Engineer: The target is a TGS domain-containing protein from Gammaproteobacteria: LAHGSNPEEFLEHTKLELFSDQVYCFTPKGRLIALPRKAICIDFAYAVHTDIGNHCSRARINGVERPLVTELQNGDGVALA

The starting antibody Fv, numbered sequentially along each chain, is: VH: QVHLEESGGGLVKPGGSLRLSCVASGFTIGDYPISWIRQAPGKGLEWLSYIFMKLGYPSNADSMKGRFTISRDNARSSLYLQVHSLRVEDTAVYYCARIGYAPGHPSKYFDHWGQGTLVTVSS VL: QSALTQPPSASGTPGQRVTISCSGSSSNIGKDLVHWYQQLPGTAPKLLIYSNNERPSGVPDRFSGSRSGTSASLAISGLRSEDEADYYCAAWDVSTGEAVFGTGTKVTVL

Computed backbone of the complex, before any changes:
């Protein structure tokens, strides 16, 4: 969940999440990746690059290791290994 | 060479059940999602589901609404579609297809298809 | 499940260029990539074009694709009798996470 100290930023993230027809996730460097609803970590990996999709074996979502088939949520930070 | 072969179709009465099978060969099955797609006679294509074969996690169309269950058996290089409470409108050729990912994009396409297996639901 | 709209038929003589339109929406063609499948009579579909305009190995360069806005197009130049088939566009709808196919276009070679 977003925990920003700025109430206006929190409200904008909430509005984006409520009205978005896509799922927006971030790479560790902060690159925004737009994904369809129900997308999983594997979809994120291929959206970053084909080589990453073909060779990744693990994912961390917001710092926690998760299976590659984990469904992503708006605002997730996703790191792939 | 990539090969997919469906089986398990046939004639069934409304309300009945069938288990469709898809056997894959010529590639490392765990590296790919594999999908079920159907085509009613004289009609277009309808996507039903896919499953990531290695971890067994499915993605299903809303139209499946608990009547269709996708599963897999990696030891047999096989994908299954269990179809319950069949209706006349479920009459179709059912295909399995391997999924490829678009380079640098989350989009997916069906790069290899089986020959299909016909399910006829007749009252 | 919604479908992408295609003309039901198209025709040409050998050597002609035939185009097939595919109309969708902002949640599918407008945000996703378009893929095309060829289904020869009595056979399963075969991948023809992926990622808007990429040809898989073995597909001749007389097949080409494009996407603009919420629409896509498949072009067949140098039409041959073996091109007589049904053609389907496809995309993923980002709002549902589901694949959607076009209604299909039957190409007839005169």
């Amino acid at each position: 969940l977003a925990h920003g100290s700025n109430p206006e930023e929190f409200l904008e993230h909430t509005k984006l999440e409520l009205f978005s027809d896509q799922v927006y996730c971030f790479t560790p460097k902060g690159r925004l990746i737009a994904l369809p609803r129900k997308a999983i970590c594997i979809d994120f990996a291929y959206a970053v690059h084909t080589d990453i999709g073909n060779h990744c074996s693990r994912a961390r979502i917001n710092g926690v290791e998760r299976p590659l088939v984990t469904e992503l949520q708006n605002g997730d930070g996703v790191a792939l290994a | 060479q990539v090969h997919l072969e469906e089986s398990g179709g046939g004639l069934v009465k409304p309300g009945g059940s069938l288990r469709l099978s898809c056997v894959a060969s010529g590639f490392t099955i765990g590296d790919y999602p594999i999908s079920w797609i159907r085509q009613a006679p004289g009609k277009g294509l309808e996507w039903l589901s896919y499953i990531f074969m290695k971890l067994g996690y499915p993605s299903n169309a809303d139209s499946m609404k608990g009547r269709f269950t996708i599963s897999r058996d990696n030891a047999r290089s096989s994908l299954y579609l269990q179809v319950h409470s069949l209706r006349v409108e479920d009459t179709a050729v059912y295909y399995c297809a391997r999924i490829g990912y678009a380079p640098g994009h989350p989009s997916k396409y069906f790069d290899h298809w089986g020959q299909g297996t016909l399910v006829t639901v007749s009252s | 499940q919604s479908a992408l709209t295609q003309p039901p038929s198209a025709s040409g003589t050998p050597g002609q260029r035939v185009t097939i339109s595919c109309s969708g929406s902002s949640s599918n063609i407008g945000k996703d990539l378009v893929h095309w499948y060829q289904q020869l009579p009595g056979t399963a579909p075969k991948l023809l074009i992926y990622s808007n305009n990429e040809r898989p190995s073995g597909v001749p360069d007389r097949f080409s694709g494009s996407r603009s806005g919420t629409s896509a197009s498949l072009a067949i130049s140098g039409l041959r009798s073996e091109d007589e088939a049904d053609y389907y566009c496809a995309a993923w709808d980002v709002s549902t996470g589901e694949a959607v196919f076009g209604t299909g276009t039957k190409v007839t070679v005169l």

Analyst: Every structure and outcome here reflects a computed view of the interface, not a lab measurement.

Engineer: Does light G97Q, in CDR-L3, make this a weaker predicted binder?

Analyst: Yes, it is predicted to be far weaker. Light G97 only grazes target P36 and R37, and the mutant cannot be placed reliably on the target. Glutamine may not fit, or the loop may need glycine's backbone freedom. The starting antibody remains the working design.

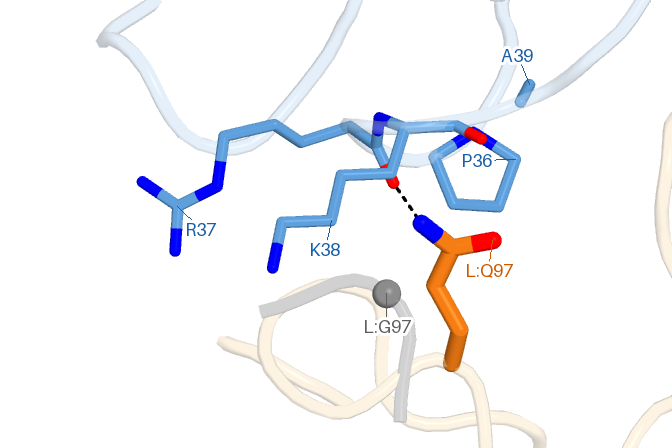
Light G97Q near target P36, R37 and K38, with the old side chain gray, the new one orange and target residues blue. These views use one predicted model apiece and draw its polar contacts as dashes; the discussion ignores those that don't recur across predictions.

Engineer: Do heavy L55S and light S95D together hurt modelled binding?

Analyst: Yes, modelled binding suffers badly, so both are dropped. Heavy L55 in CDR-H2 rests against target V69, and light S95 in CDR-L3 against target D21. The mutant has no dependable binding position. Losing a hydrophobic contact or bringing two acids together could each be responsible.

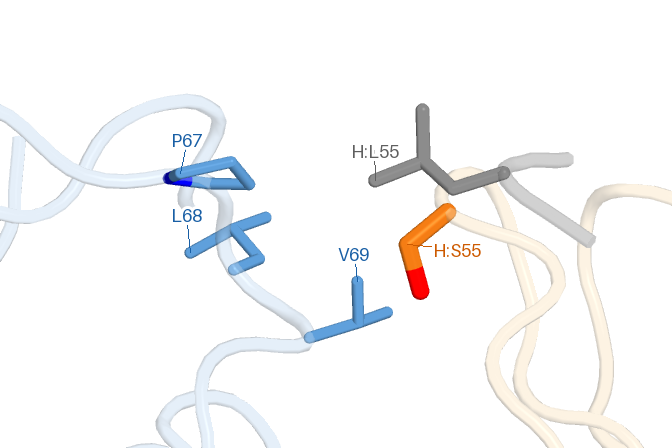
Heavy L55S overlaid on the earlier pose, beside target P67, L68 and V69.

Engineer: Should I expect heavy Y101M, in CDR-H3, to leave binding intact or change it?

Analyst: Expect a large change for the worse. Heavy Y101 hydrogen-bonds to target D43 and lies against target Y46. With methionine the antibody's placement becomes uncertain, plausibly because both hydroxyl and ring are gone.

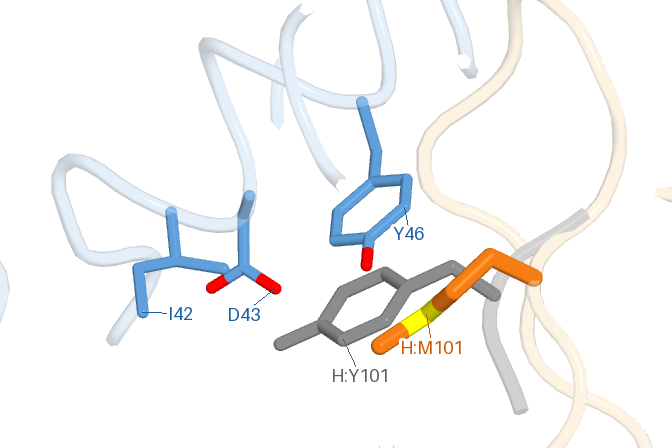
Heavy Y101M with target I42, D43 and Y46.

Engineer: What does heavy Y101W with heavy H105L do to predicted affinity?

Analyst: Predicted affinity falls sharply. Tryptophan keeps an aromatic ring but lacks the hydroxyl that reaches target D43, while leucine replaces a histidine that brushes target Y46 and A47. No trustworthy complex emerges, and neither mutation can be blamed alone.

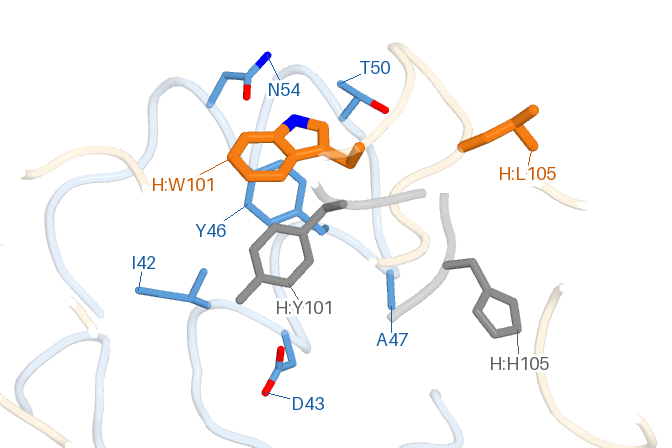
Heavy Y101W and H105L overlaid on the earlier pose, near target D43, Y46 and A47.

Engineer: Is heavy Y101K worth pursuing for binding?

Analyst: No, it is predicted to bind far worse. Lysine could in principle pair with target D43, yet the mutant finds no convincing position. All three replacements suggest that this site needs tyrosine's ring and hydroxyl together.

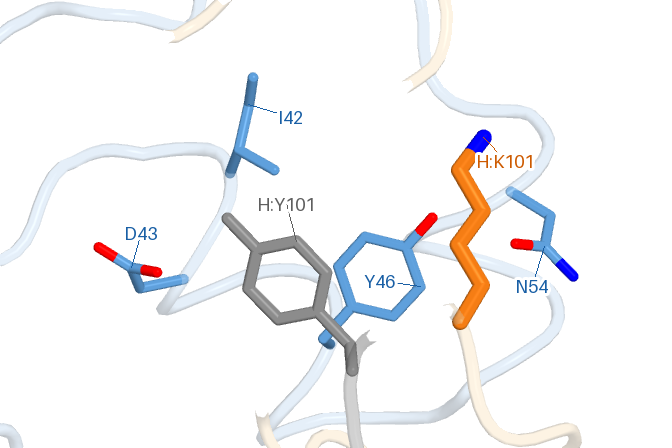
Heavy Y101K overlaid on the earlier pose, near target I42, D43 and Y46.

Engineer: Do heavy F52Y and light K31R make a weaker predicted binder?

Analyst: A stronger one in the prediction, and this becomes the working design. Heavy Y52 in CDR-H2 keeps phenylalanine's contact with target I42, adding packing against target I40 and a hydrogen bond to target D43. Light R31 in CDR-L1 keeps the salt bridge to target D21 and hydrogen-bonds to target Q22, which lysine only leans on. Both extend the polar contacts, but their contributions cannot be separated.

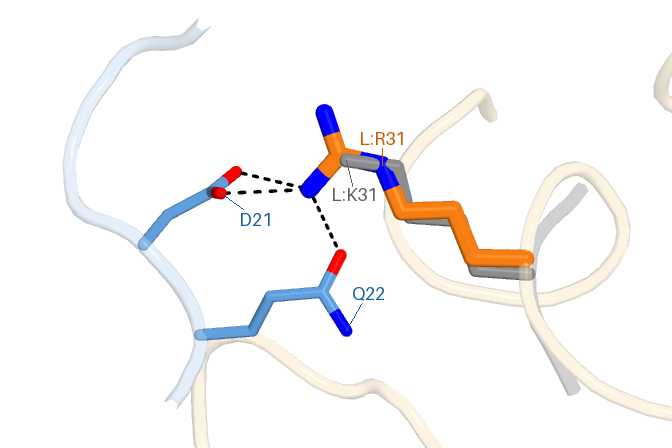
Light K31R with target D21 and Q22.

Engineer: Does light R31Y hurt computed binding?

Analyst: Yes, computed binding is much worse. Arginine's bonds to target D21 and Q22 give way to an unresolved interface. Tyrosine cannot form the salt bridge, so positive charge probably matters here. Arginine stays.

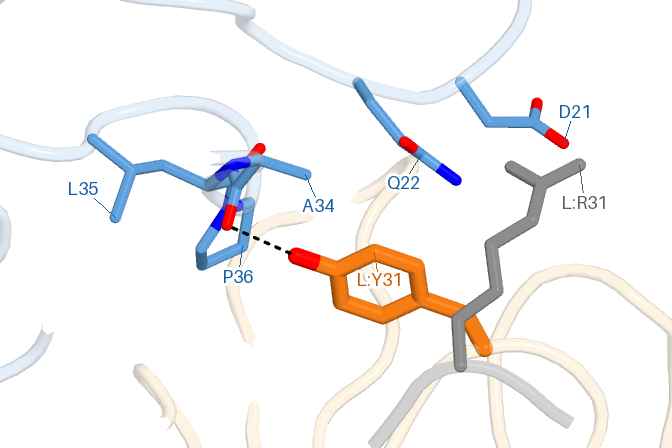
Light R31Y near target D21, Q22 and P36.

Engineer: Should I expect heavy P106Y to preserve binding or change it?

Analyst: Expect a change for the better, and it joins the working design. The proline sits against target L35, P36 and A47, and tyrosine keeps the first two. Nearby in CDR-H3, the heavy G104 backbone gains a hydrogen bond to target T50, and heavy H105 bonds backbone to backbone with target Y46. Replacing the rigid proline may let the loop settle against this helix.

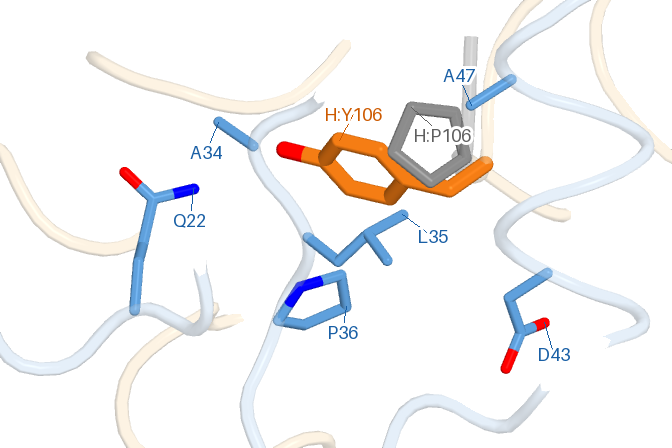
Heavy P106Y among target L35, P36, D43 and A47.

Engineer: What does heavy A102G do to modelled affinity?

Analyst: It reduces modelled affinity. Either residue only skims target T50. Heavy Y101 loses its packing against target D43, although light R31 gains contact with target F19. Glycine may loosen the loop that positions heavy Y101, so alanine stays.

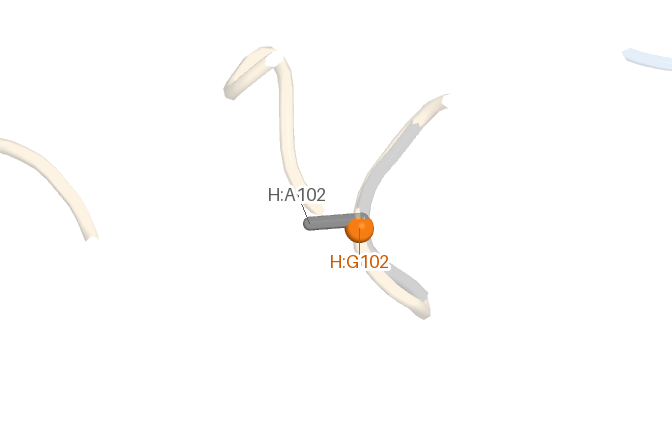
Heavy A102G, with no target residue close enough to draw.

Engineer: Is heavy K108Y worth pursuing?

Analyst: No, its predicted binding is far worse. This CDR-H3 lysine forms a salt bridge with target D43. The mutant sits differently, with tyrosine against target P67, V69 and T70, which suggests that the charge pair helps orient the antibody.

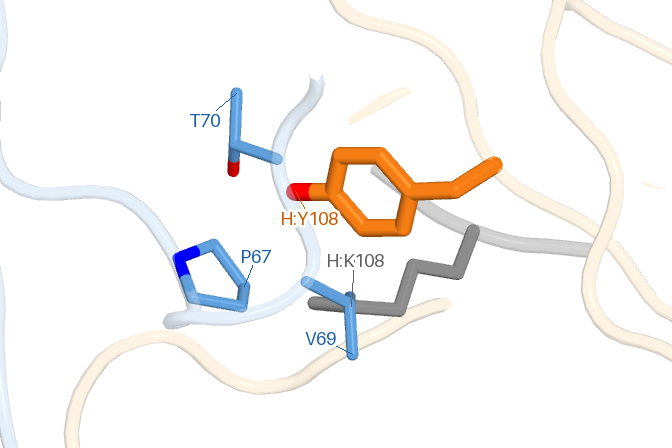
Heavy K108Y near target P67, V69 and T70, with the old binder overlaid on the new pose.

Engineer: Does light V94L make a weaker predicted binder?

Analyst: Yes, it is predicted to be weaker. Both residues touch target Q22 and P36 and form a backbone-to-backbone hydrogen bond with target R37, so the contacts do not explain the loss.

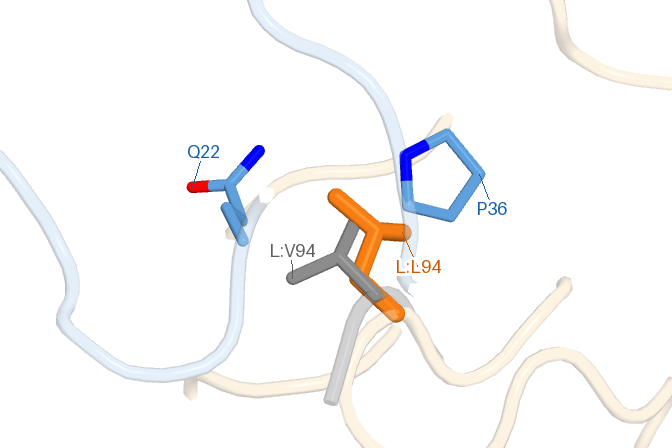
Light V94L with target Q22 and P36.

Engineer: Do heavy G104P and light V94I hurt modelled binding?

Analyst: Yes, modelled binding drops steeply. The working design has backbone hydrogen bonds from heavy G104 to target T50 and from light V94 to target R37, whereas the mutant's placement is unreliable. Proline restricts the backbone and removes its amide hydrogen, and isoleucine adds bulk near target Q22 and P36. Either could be the cause.

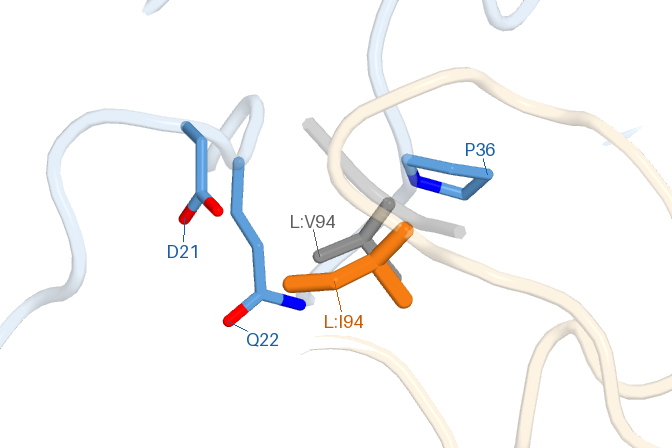
Light V94I with target D21, Q22 and P36.

Engineer: Should I expect heavy Y52N to leave binding intact?

Analyst: No, expect it to be far worse. In the working design, heavy Y52 lies against target I40 and I42, while asparagine scarcely reaches the latter. A small polar side chain probably covers this hydrophobic patch poorly. New contacts from heavy L55 to target L68 and light R31 to target F19 do not compensate.

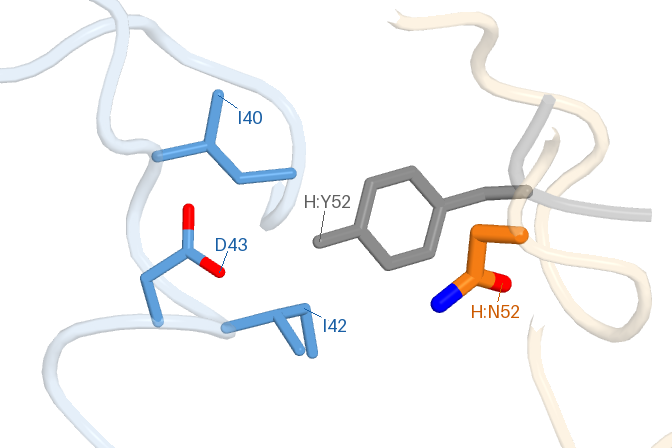
Heavy Y52N with target I40, I42 and D43.

Engineer: What does heavy P33F, in CDR-H1, do to predicted affinity?

Analyst: It raises predicted affinity and enters the working design. Proline makes no consistent contact, whereas phenylalanine reaches target I40 and I42. Its ring probably buries more of that hydrophobic surface.

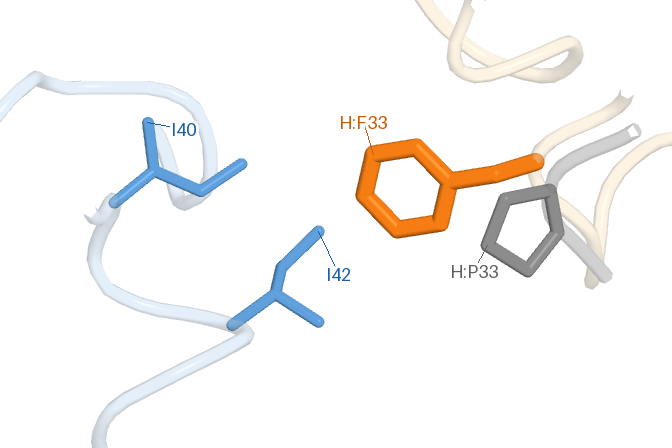
Heavy P33F with target I40 and I42.

Engineer: Is heavy P103E worth pursuing?

Analyst: Not for binding, which is predicted to be about the same. Glutamate turns a glancing CDR-H3 contact with target T50 into firmer packing, without evident benefit. The working design keeps proline.

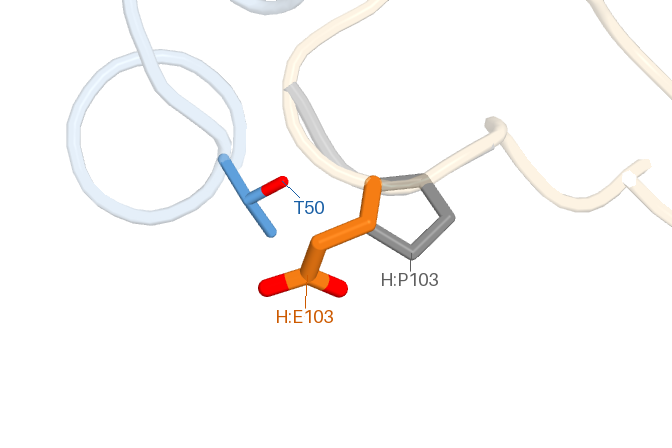
Heavy P103E with target T50.

Engineer: Does heavy I29S make a weaker predicted binder?

Analyst: No, the prediction is roughly equivalent. Neither residue at this CDR-H1 position touches the target consistently, which probably explains the tolerance. The mutation is not carried forward.

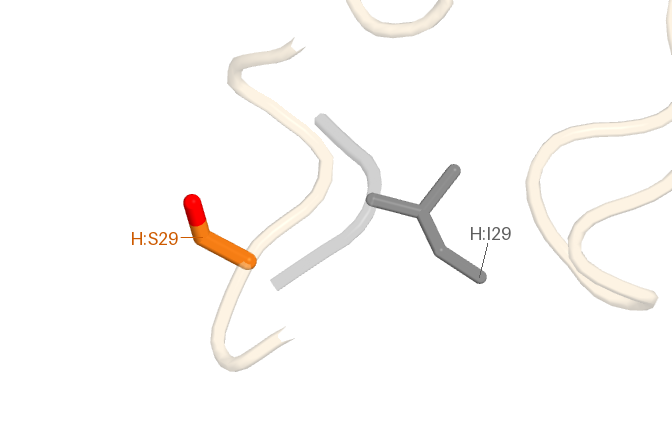
Heavy I29S, with the old binder overlaid on the new pose and no target residue close enough to draw.

Engineer: Does heavy Y52V hurt computed binding?

Analyst: Yes, computed binding is worse. Tyrosine now contacts target I42 and V69, and valine keeps only the first. Heavy F33 loses target I40, and heavy Y101 loses packing against target I42 and D43. Heavy D31 gains contacts with target Y46 and N54, and heavy F33 with target Y46, but these fall short. The larger ring may help hold its neighbours in place.

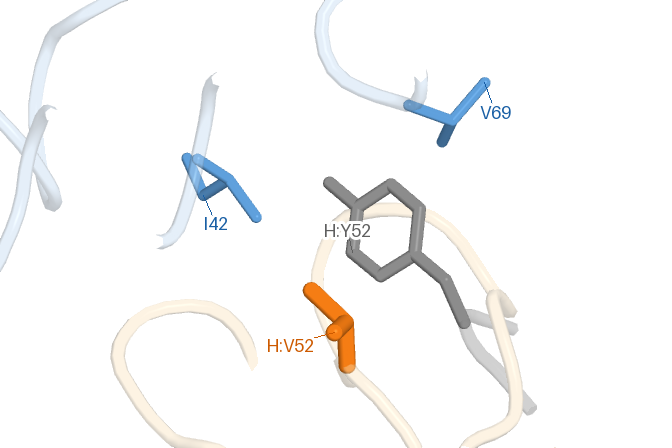
Heavy Y52V with target I42 and V69.

Engineer: Which design is best overall?

Analyst: The one carrying heavy P33F, F52Y and P106Y with light K31R. It has a confidently modelled interface and is predicted to bind far better than the start: VH: QVHLEESGGGLVKPGGSLRLSCVASGFTIGDYFISWIRQAPGKGLEWLSYIYMKLGYPSNADSMKGRFTISRDNARSSLYLQVHSLRVEDTAVYYCARIGYAPGHYSKYFDHWGQGTLVTVSS VL: QSALTQPPSASGTPGQRVTISCSGSSSNIGRDLVHWYQQLPGTAPKLLIYSNNERPSGVPDRFSGSRSGTSASLAISGLRSEDEADYYCAAWDVSTGEAVFGTGTKVTVL

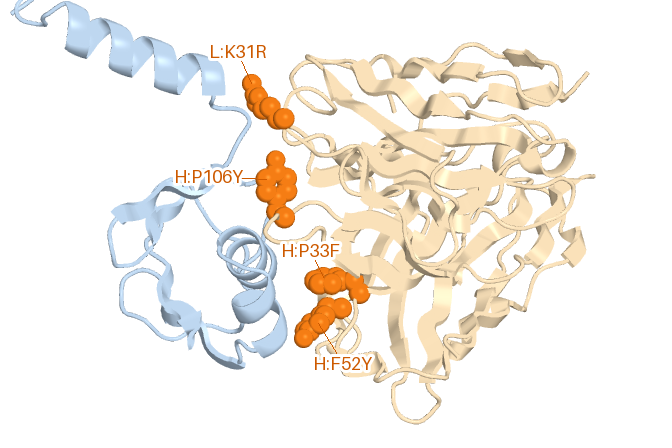
The final complex, with the target pale blue, the binder pale orange and side chains that differ from the start as orange spheres.

Engineer: What does this target want from a binder?

Analyst: The predictions favor aromatic rings at heavy 33 and 52 over the hydrophobic patch of target I40, I42 and V69, alongside heavy L55 and Y57. At target D43 they favor tyrosine at heavy 101 and lysine at heavy 108. Tyrosine at heavy 106 suits target L35 and P36 and comes with CDR-H3 backbone bonds to target Y46 and T50. Arginine at light 31 suits target D21 and Q22, and valine at light 94 suits target Q22 and P36. Heavy D62 and light E98 pair with target K38, though no mutant tests them.

The predictions argue against shrinking heavy 52, replacing heavy Y101, removing the positive charge at heavy 108 or light 31, putting glycine at heavy 102, or enlarging light V94 or G97. Heavy L55S, G104P and H105L and light S95D are also suspect, but each appears only alongside another mutation.